Biochemist: The target is the NADH:ubiquinone oxidoreductase 24 kD subunit from Bacillota, possibly just one domain: MLVIQICVGSSCFLRGSREVIETVEKLINHYRLDDVVVLKGSFCMEHCNDGVTLKIGDKTFTGVNRESITGLFEKEVFEQLYGVKNDEPDQHK

The starting nanobody, numbered sequentially, is: QVQLQESGGGLVQPGGSLRLSCAASGTDISLYFMGWYRQAPGKERELVASIGTVAFQLYAESVEGRFTISRDNVKNTLYLQMNSLKPEDTAMYYCRDEDRDSWGQGTQVTVSS

The predicted pose of the binder on its target:
Amino acid sequence: MLVIQICVGSSCFLRGSREVIETVEKLINHYRLDDVVVLKGSFCMEHCNDGVTLKIGDKTFTGVNRESITGLFEKEVFEQLYGVKNDEPDQHK
Amino acid sequence: QVQLQESGGGLVQPGGSLRLSCAASGTDISLYFMGWYRQAPGKERELVASIGTVAFQLYAESVEGRFTISRDNVKNTLYLQMNSLKPEDTAMYYCRDEDRDSWGQGTQVTVSS
Repeated sequence: MLVIQICVGSSCFLRGSREVIETVEKLINHYRLDDVVVLKGSFCMEHCNDGVTLKIGDKTFTGVNRESITGLFEKEVFEQLYGVKNDEPDQHK
Repeated sequence: QVQLQESGGGLVQPGGSLRLSCAASGTDISLYFMGWYRQAPGKERELVASIGTVAFQLYAESVEGRFTISRDNVKNTLYLQMNSLKPEDTAMYYCRDEDRDSWGQGTQVTVSS
């Protein structure tokens, strides 16, 4: 079971993190990962810079936004679920 | 018009449990982010738990592991199961539709040692 934690600030920052949360929920549905990925929020101190902080497994990523979350999800989630290093070449040809 | 009606509050001893309900009308709560908030005397209203439309859940650190947010889409009702209650959980608890910024009237929870 892979845990994705989204670090949100105070309750006023919940709306600022909303787009990232919605995108991750859509990705979990799209890849049918609801049995192997858990998405949970947690409050952090009001130290979030200009983006959202995520923890995927044991790795922490800062400054995440709507534009960067999809690539991050696809790379890190598959790497951590299947042990694939970096972006796995799909054996082109 | 969205209407939210909380129930299930009451007086309970430390270590006890309560289940709060929020019956919704004028909306389908399965389509929106929903949350539970609380306000203790002399304090600002704070988020206790929030639930997304698919998989997202968020808990205040002080209640994580003790409280569980859930919804019943057939009954159009949001729930908060509160276990291992402590005196510091004493507050008025409010149901909220996070997307349309609608609030219920609140239900009082009192945990008295």

Structural biologist: The structures are models, so every effect on binding is a prediction rather than a measurement.

Biochemist: In the binder's CDR2, Y59 grazes the target's G41 and F43. Does Y59I improve affinity?

Structural biologist: No, predicted affinity drops, and the starting design remains the incumbent. Isoleucine only brushes G41. Such faint contacts explain little; perhaps the tyrosine supports the nanobody's own structure.

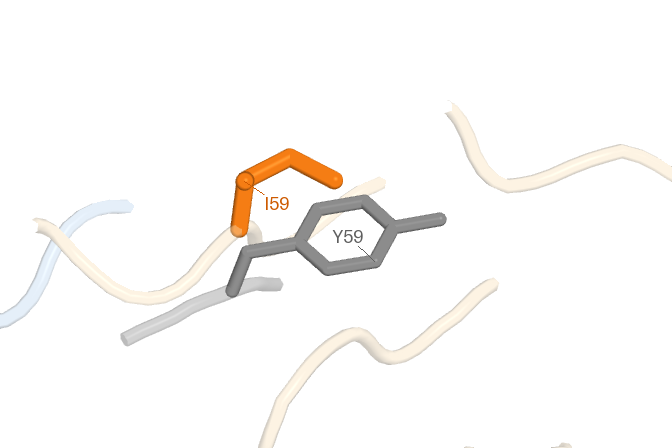
Y59I, with no target residue near enough to draw; close-ups show old side chains in gray, new ones in orange and target residues in blue. In every panel, a dashed line is a polar contact in that particular model; the text counts only contacts that most of the models share.

Biochemist: Binder G52, also in CDR2, lies just within reach of E25 on the target's helix. Suppose G52F is introduced. What happens?

Structural biologist: Binding is expected to weaken, and no reliable pose emerges. There may be no room for a side chain here.

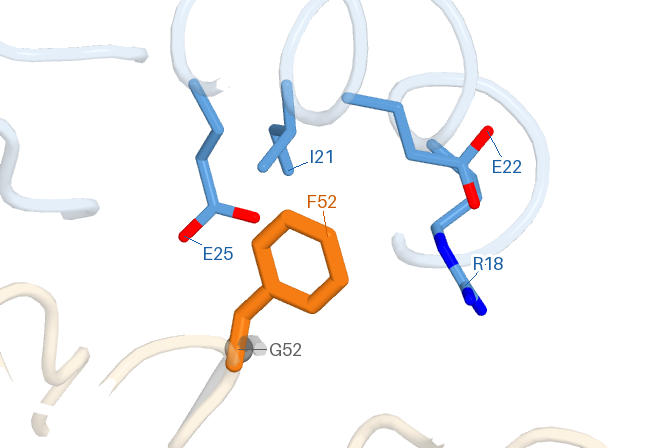
G52F, overlaid on the incumbent's pose, with target R18, I21, E22 and E25.

Biochemist: D99 in the binder's CDR3 forms a salt bridge with target R18. Is the D99E mutant a weaker or stronger partner?

Structural biologist: Weaker, the prediction suggests, with an uncertain placement. The charge is unchanged, so the extra length may be unwelcome, but no contacts confirm that.

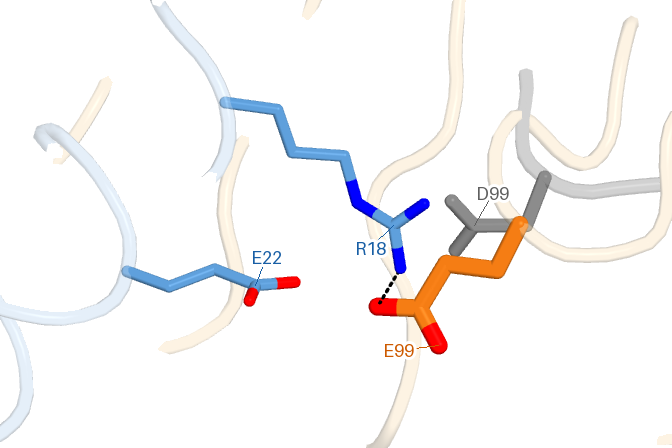
D99E with target R18 and E22.

Biochemist: Binder Q57, in CDR2, pairs backbone to backbone with G41 on a target strand. Verdict on Q57Y?

Structural biologist: Predicted to be beneficial, so this becomes the incumbent. Y57 keeps that bond and rests against target V38 and K40, while it and binder A55 gain backbone bonds to L39. The ring probably covers the strand's nonpolar atoms and steadies the pairing.

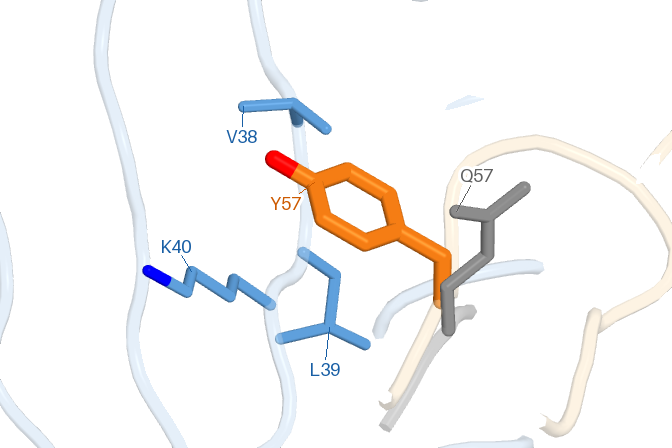
Q57Y with target V38, L39 and K40.

Biochemist: F33 in the binder's CDR1 lies against the target helix at R18, I21 and E22. What does F33L do to binding?

Structural biologist: Nothing notable in the model, and the incumbent stays. Leucine only skims R18, but binder F56 gains contact with target I6, and binder E98 gains a hydrogen bond to R18 involving the backbone. These may offset the lost packing.

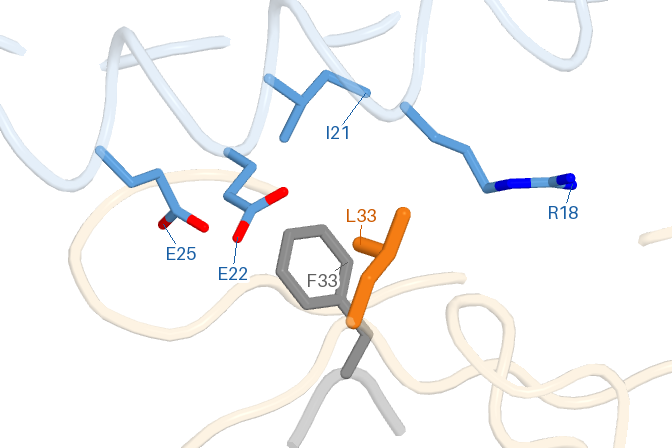
F33L with target R18, I21, E22 and E25.

Biochemist: Back to binder G52, at the fringe of target E25. Can you tell me whether G52N improves affinity?

Structural biologist: No, computed affinity drops sharply, with no dependable pose. A smaller, polar residue also fares poorly, suggesting that the loop needs glycine's compactness or backbone freedom.

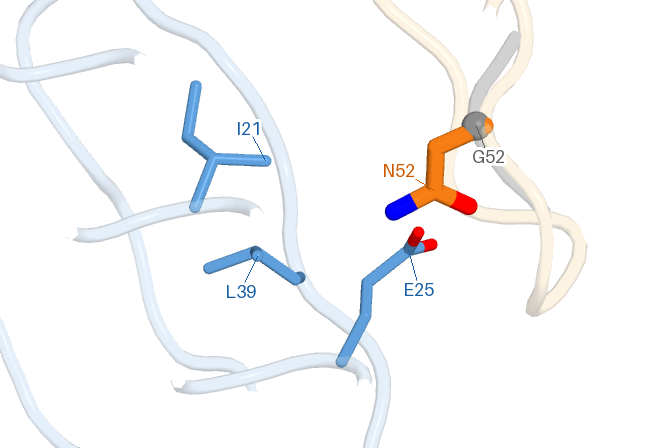
G52N, overlaid on the incumbent's pose, with target I21, E25 and L39.

Biochemist: Binder V54 and A55 hydrogen-bond to target E25 through the backbone and touch I28. V54 also meets N29, and A55 pairs with L39. Y57 lines the strand, and D99 bridges to R18. Suppose we combine V54R, A55I, Y57Q and D99E?

Structural biologist: Binding would probably weaken, by the prediction. R54 gains a salt bridge to target D34, but the backbone bonds to L39 disappear, along with the tyrosine's packing. E99 keeps its bridge while approaching the like-charged E22. Poorer strand pairing is plausible, though no substitution is isolated.

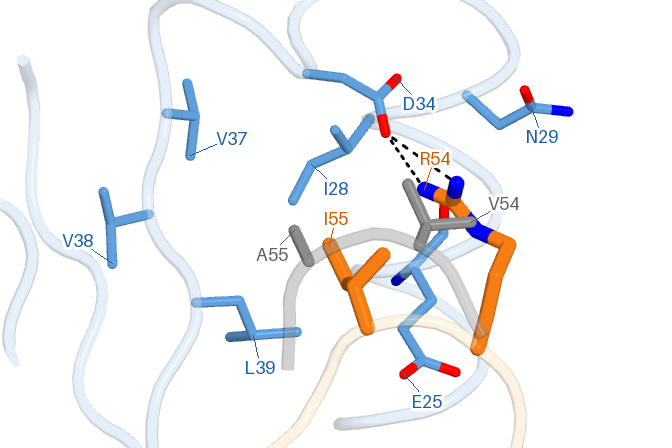
A55I and V54R with target E25, I28, N29, D34 and V37 to L39.

Biochemist: Now V54L, F56D, E98A and D99E. Binder V54 sits on the helix, F56 nestles among target I21, E25, L39 and G41, E98 has no consistent partner, and D99 pairs with R18. Weaker or stronger?

Structural biologist: Much weaker, it appears from the modelling, which cannot settle on a pose. Putting a negative charge into a largely hydrophobic site beside E25 is a likely cost, but the others may contribute.

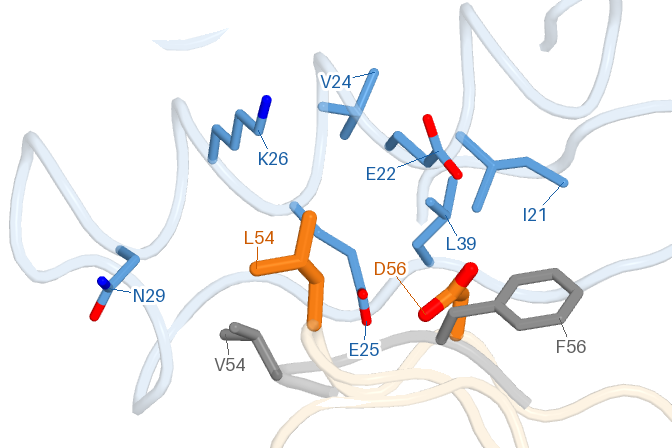
F56D and V54L, overlaid on the incumbent's pose, with target residues including I21, E25, N29 and L39.

Biochemist: T53, in the binder's CDR2, hydrogen-bonds to target E25 through both backbone and side chain. Verdict on T53Y?

Structural biologist: Neutral, as predicted, so it is not kept. Tyrosine retains the backbone bond and leans on E25. Packing can apparently stand in for threonine's hydroxyl bond.

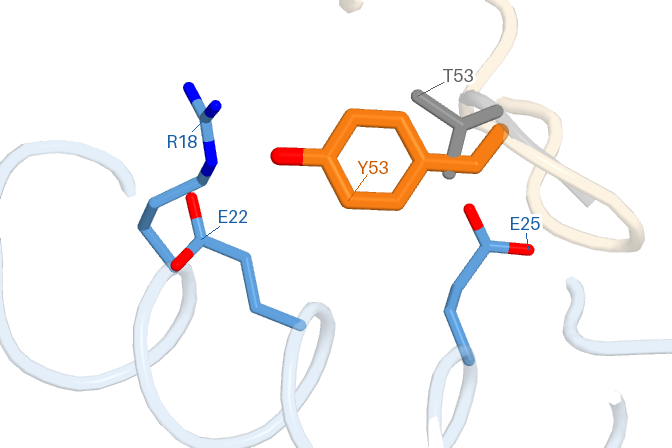
T53Y with target R18, E22 and E25.

Biochemist: Binder F33 covers the helix, G52 borders target E25, F56 sits between helix and strand, and D99 bridges to R18. What do F33Y, G52Q, F56L and D99E do together?

Structural biologist: They greatly weaken predicted binding. The pose shifts: Y33 hydrogen-bonds to target E22 and Q52 reaches V8 and I21, but binder residues 53, 54 and 56 lose their backbone bonds to E25. The new contacts seem poor compensation for that anchor, whichever substitution displaces it.

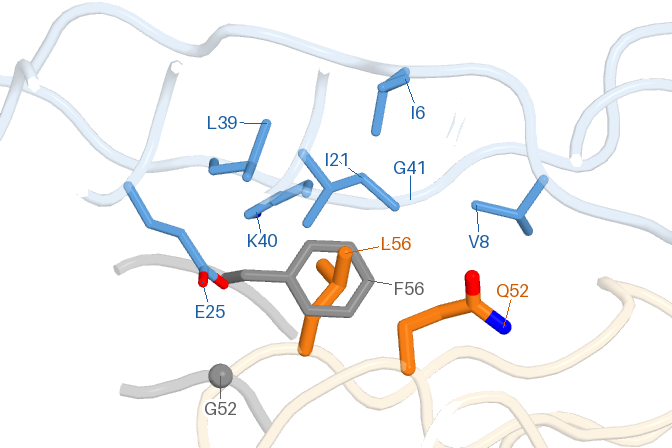
F56L and G52Q with target residues including V8, I21, E25 and L39.

Biochemist: Binder A55 touches target I28 and makes backbone bonds with E25 and L39. Does A55T improve affinity?

Structural biologist: Yes, modelled affinity improves, and this is the new incumbent. T55 keeps the E25 bond, contacts target D34 and V38, and hydrogen-bonds to L39's backbone through its side chain. A small hydroxyl-bearing residue seems to suit this exposed strand edge.

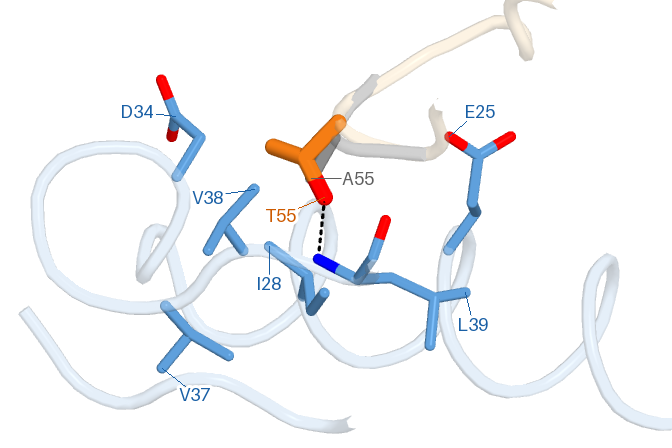
A55T with target E25, I28, D34 and V37 to L39.

Biochemist: Binder T53, V54 and T55 all hold target E25, while T55 and Y57 engage the strand. Suppose T53L, V54S, T55G and Y57Q are introduced together?

Structural biologist: Binding is expected to weaken greatly, and no trustworthy pose remains. The mutant undoes both earlier gains, and glycine may loosen the loop, but the individual effects cannot be separated.

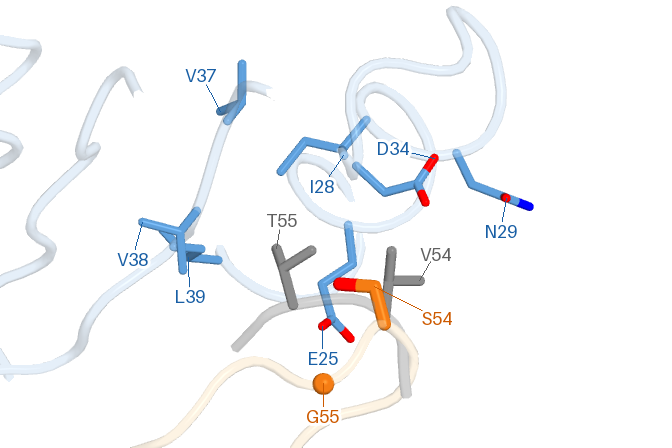
T55G and V54S, overlaid on the incumbent's pose, with target residues including E25, N29, D34 and L39.

Biochemist: Take F33L, T53P, L58F and D101E. Binder F33 rests on the helix, T53 bonds to target E25, L58 in CDR2 contacts V8, G41, S42 and F43, and D101 in CDR3 has no regular partner. Weaker or stronger?

Structural biologist: Stronger, the prediction indicates, and all four carry forward. L33 contacts R18 and I21, F58 loses F43, and E101 remains unengaged. P53 gives up its hydrogen bonds but presses against E25, which gains a bond from T55. Proline may stiffen the loop, although no single substitution can be credited.

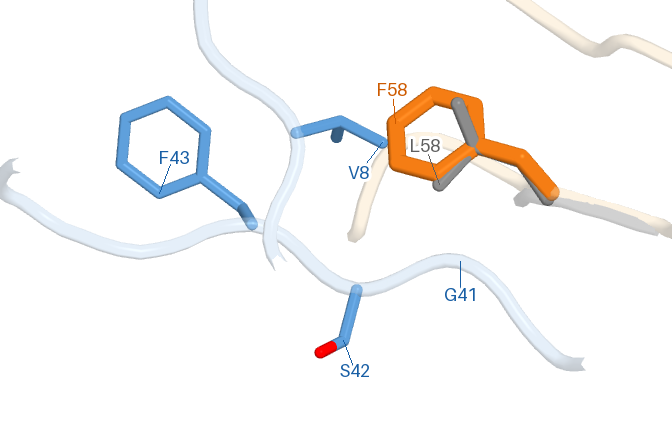
L58F with target V8, G41, S42 and F43.

Biochemist: Binder T55 now hydrogen-bonds to both target E25 and the backbone of L39, and touches D34 and V38. Verdict on T55V?

Structural biologist: Highly detrimental in the model. Valine keeps the backbone bond to E25 and touches I28 and D34, but loses both side-chain hydrogen bonds. The two residues are nearly the same shape, so the hydroxyl is probably what matters.

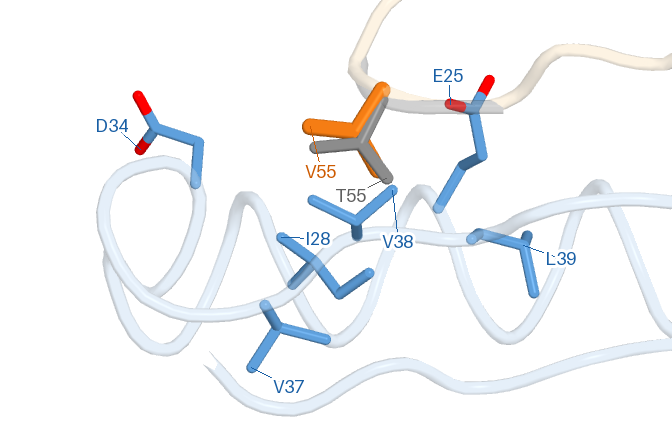
T55V with target E25, I28, D34 and V37 to L39.

Biochemist: Binder G52 skirts target E25, F56 contacts I6, I21, E25, L39 and G41, R96 in CDR3 brushes L14, and D99 bridges to R18 near E22. What do G52S, F56W, R96K and D99E do?

Structural biologist: They sharply weaken computed binding. S52 bonds to E25, W56 extends to target V8, F13 and K40, E99 keeps its bridge, and K96 makes no lasting contact. Meanwhile, binder L33 loses I21, P53 loses its packing on E25, and V54 loses its backbone bond there. Added bulk may pry the loop off the helix, though the cause is not isolated.

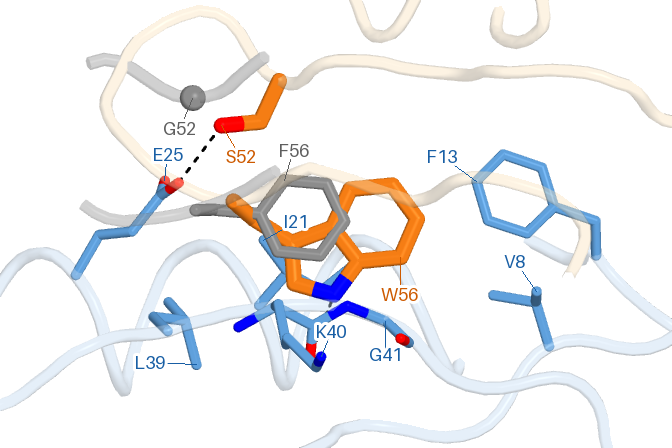
F56W and G52S with target residues including V8, F13, I21, E25 and K40.

Biochemist: Binder F58 lies against target V8, G41 and S42. Does reverting it with F58L improve affinity?

Structural biologist: Yes, predicted affinity improves, and the reversion is kept. Leucine regains target F43, as do the binder's framework residues L47 and A60, while E98 gains a backbone-mediated bond to R18. The smaller side chain probably lets F43 settle against the framework. The earlier group's gain therefore seems to come from among its other three substitutions.

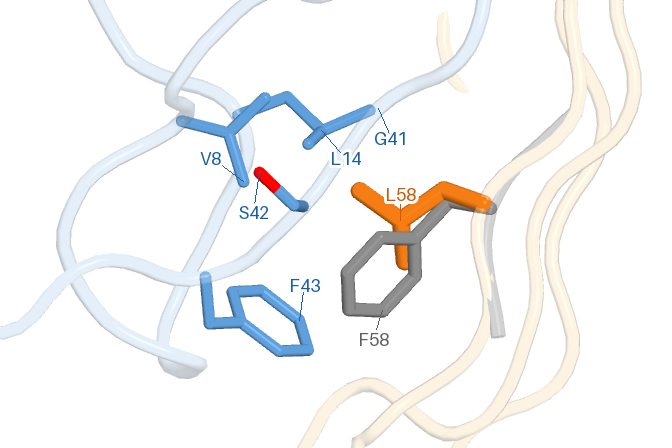
F58L with target V8, L14, G41, S42 and F43.

Biochemist: Which design is best overall?

Structural biologist: This one, carrying F33L, T53P, A55T, Q57Y and D101E. It is predicted to bind far better than the start, with a confidently modelled interface.

Its sequence is: QVQLQESGGGLVQPGGSLRLSCAASGTDISLYLMGWYRQAPGKERELVASIGPVTFYLYAESVEGRFTISRDNVKNTLYLQMNSLKPEDTAMYYCRDEDRESWGQGTQVTVSS

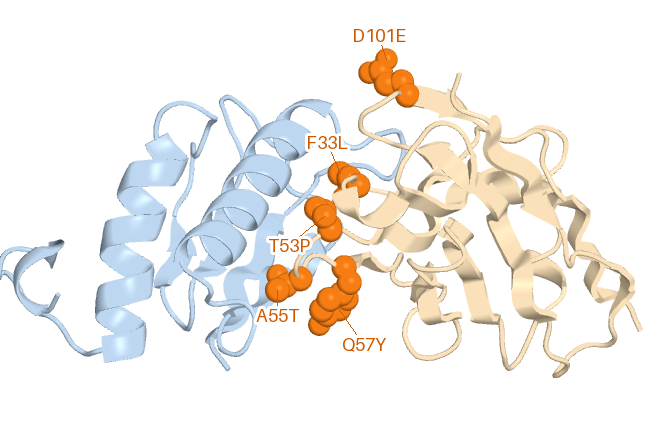
The final complex, with the target pale blue, the binder pale orange and side chains that differ from the start as orange spheres.

Biochemist: So what does this target want from a binder?

Structural biologist: The predictions favor a CDR2 that holds both helix and strand, with the backbone of binder residues 54 to 56 bonded to target E25. They favor threonine at 55 for its hydroxyl, tyrosine at 57 over target V38 and K40, and leucine at 58 beside F43. Phenylalanine at 56 fills the hydrophobic site by I6, I21 and L39, though its replacements appear only in combinations. Positions 33 and 53 are more tolerant.

Around that core, binder Y37, L47, A60 and W103 cover the target's F13, L14 and F43. Binder E64 pairs with K40, and in the final model E101 takes over from D99 as R18's partner.

The predictions argue against replacing G52, putting isoleucine at 59 or glutamate at 99, losing the hydroxyl at 55, or enlarging 58 to phenylalanine. Extra contacts do not appear to pay when they come with losing the E25 anchor or the strand pairing.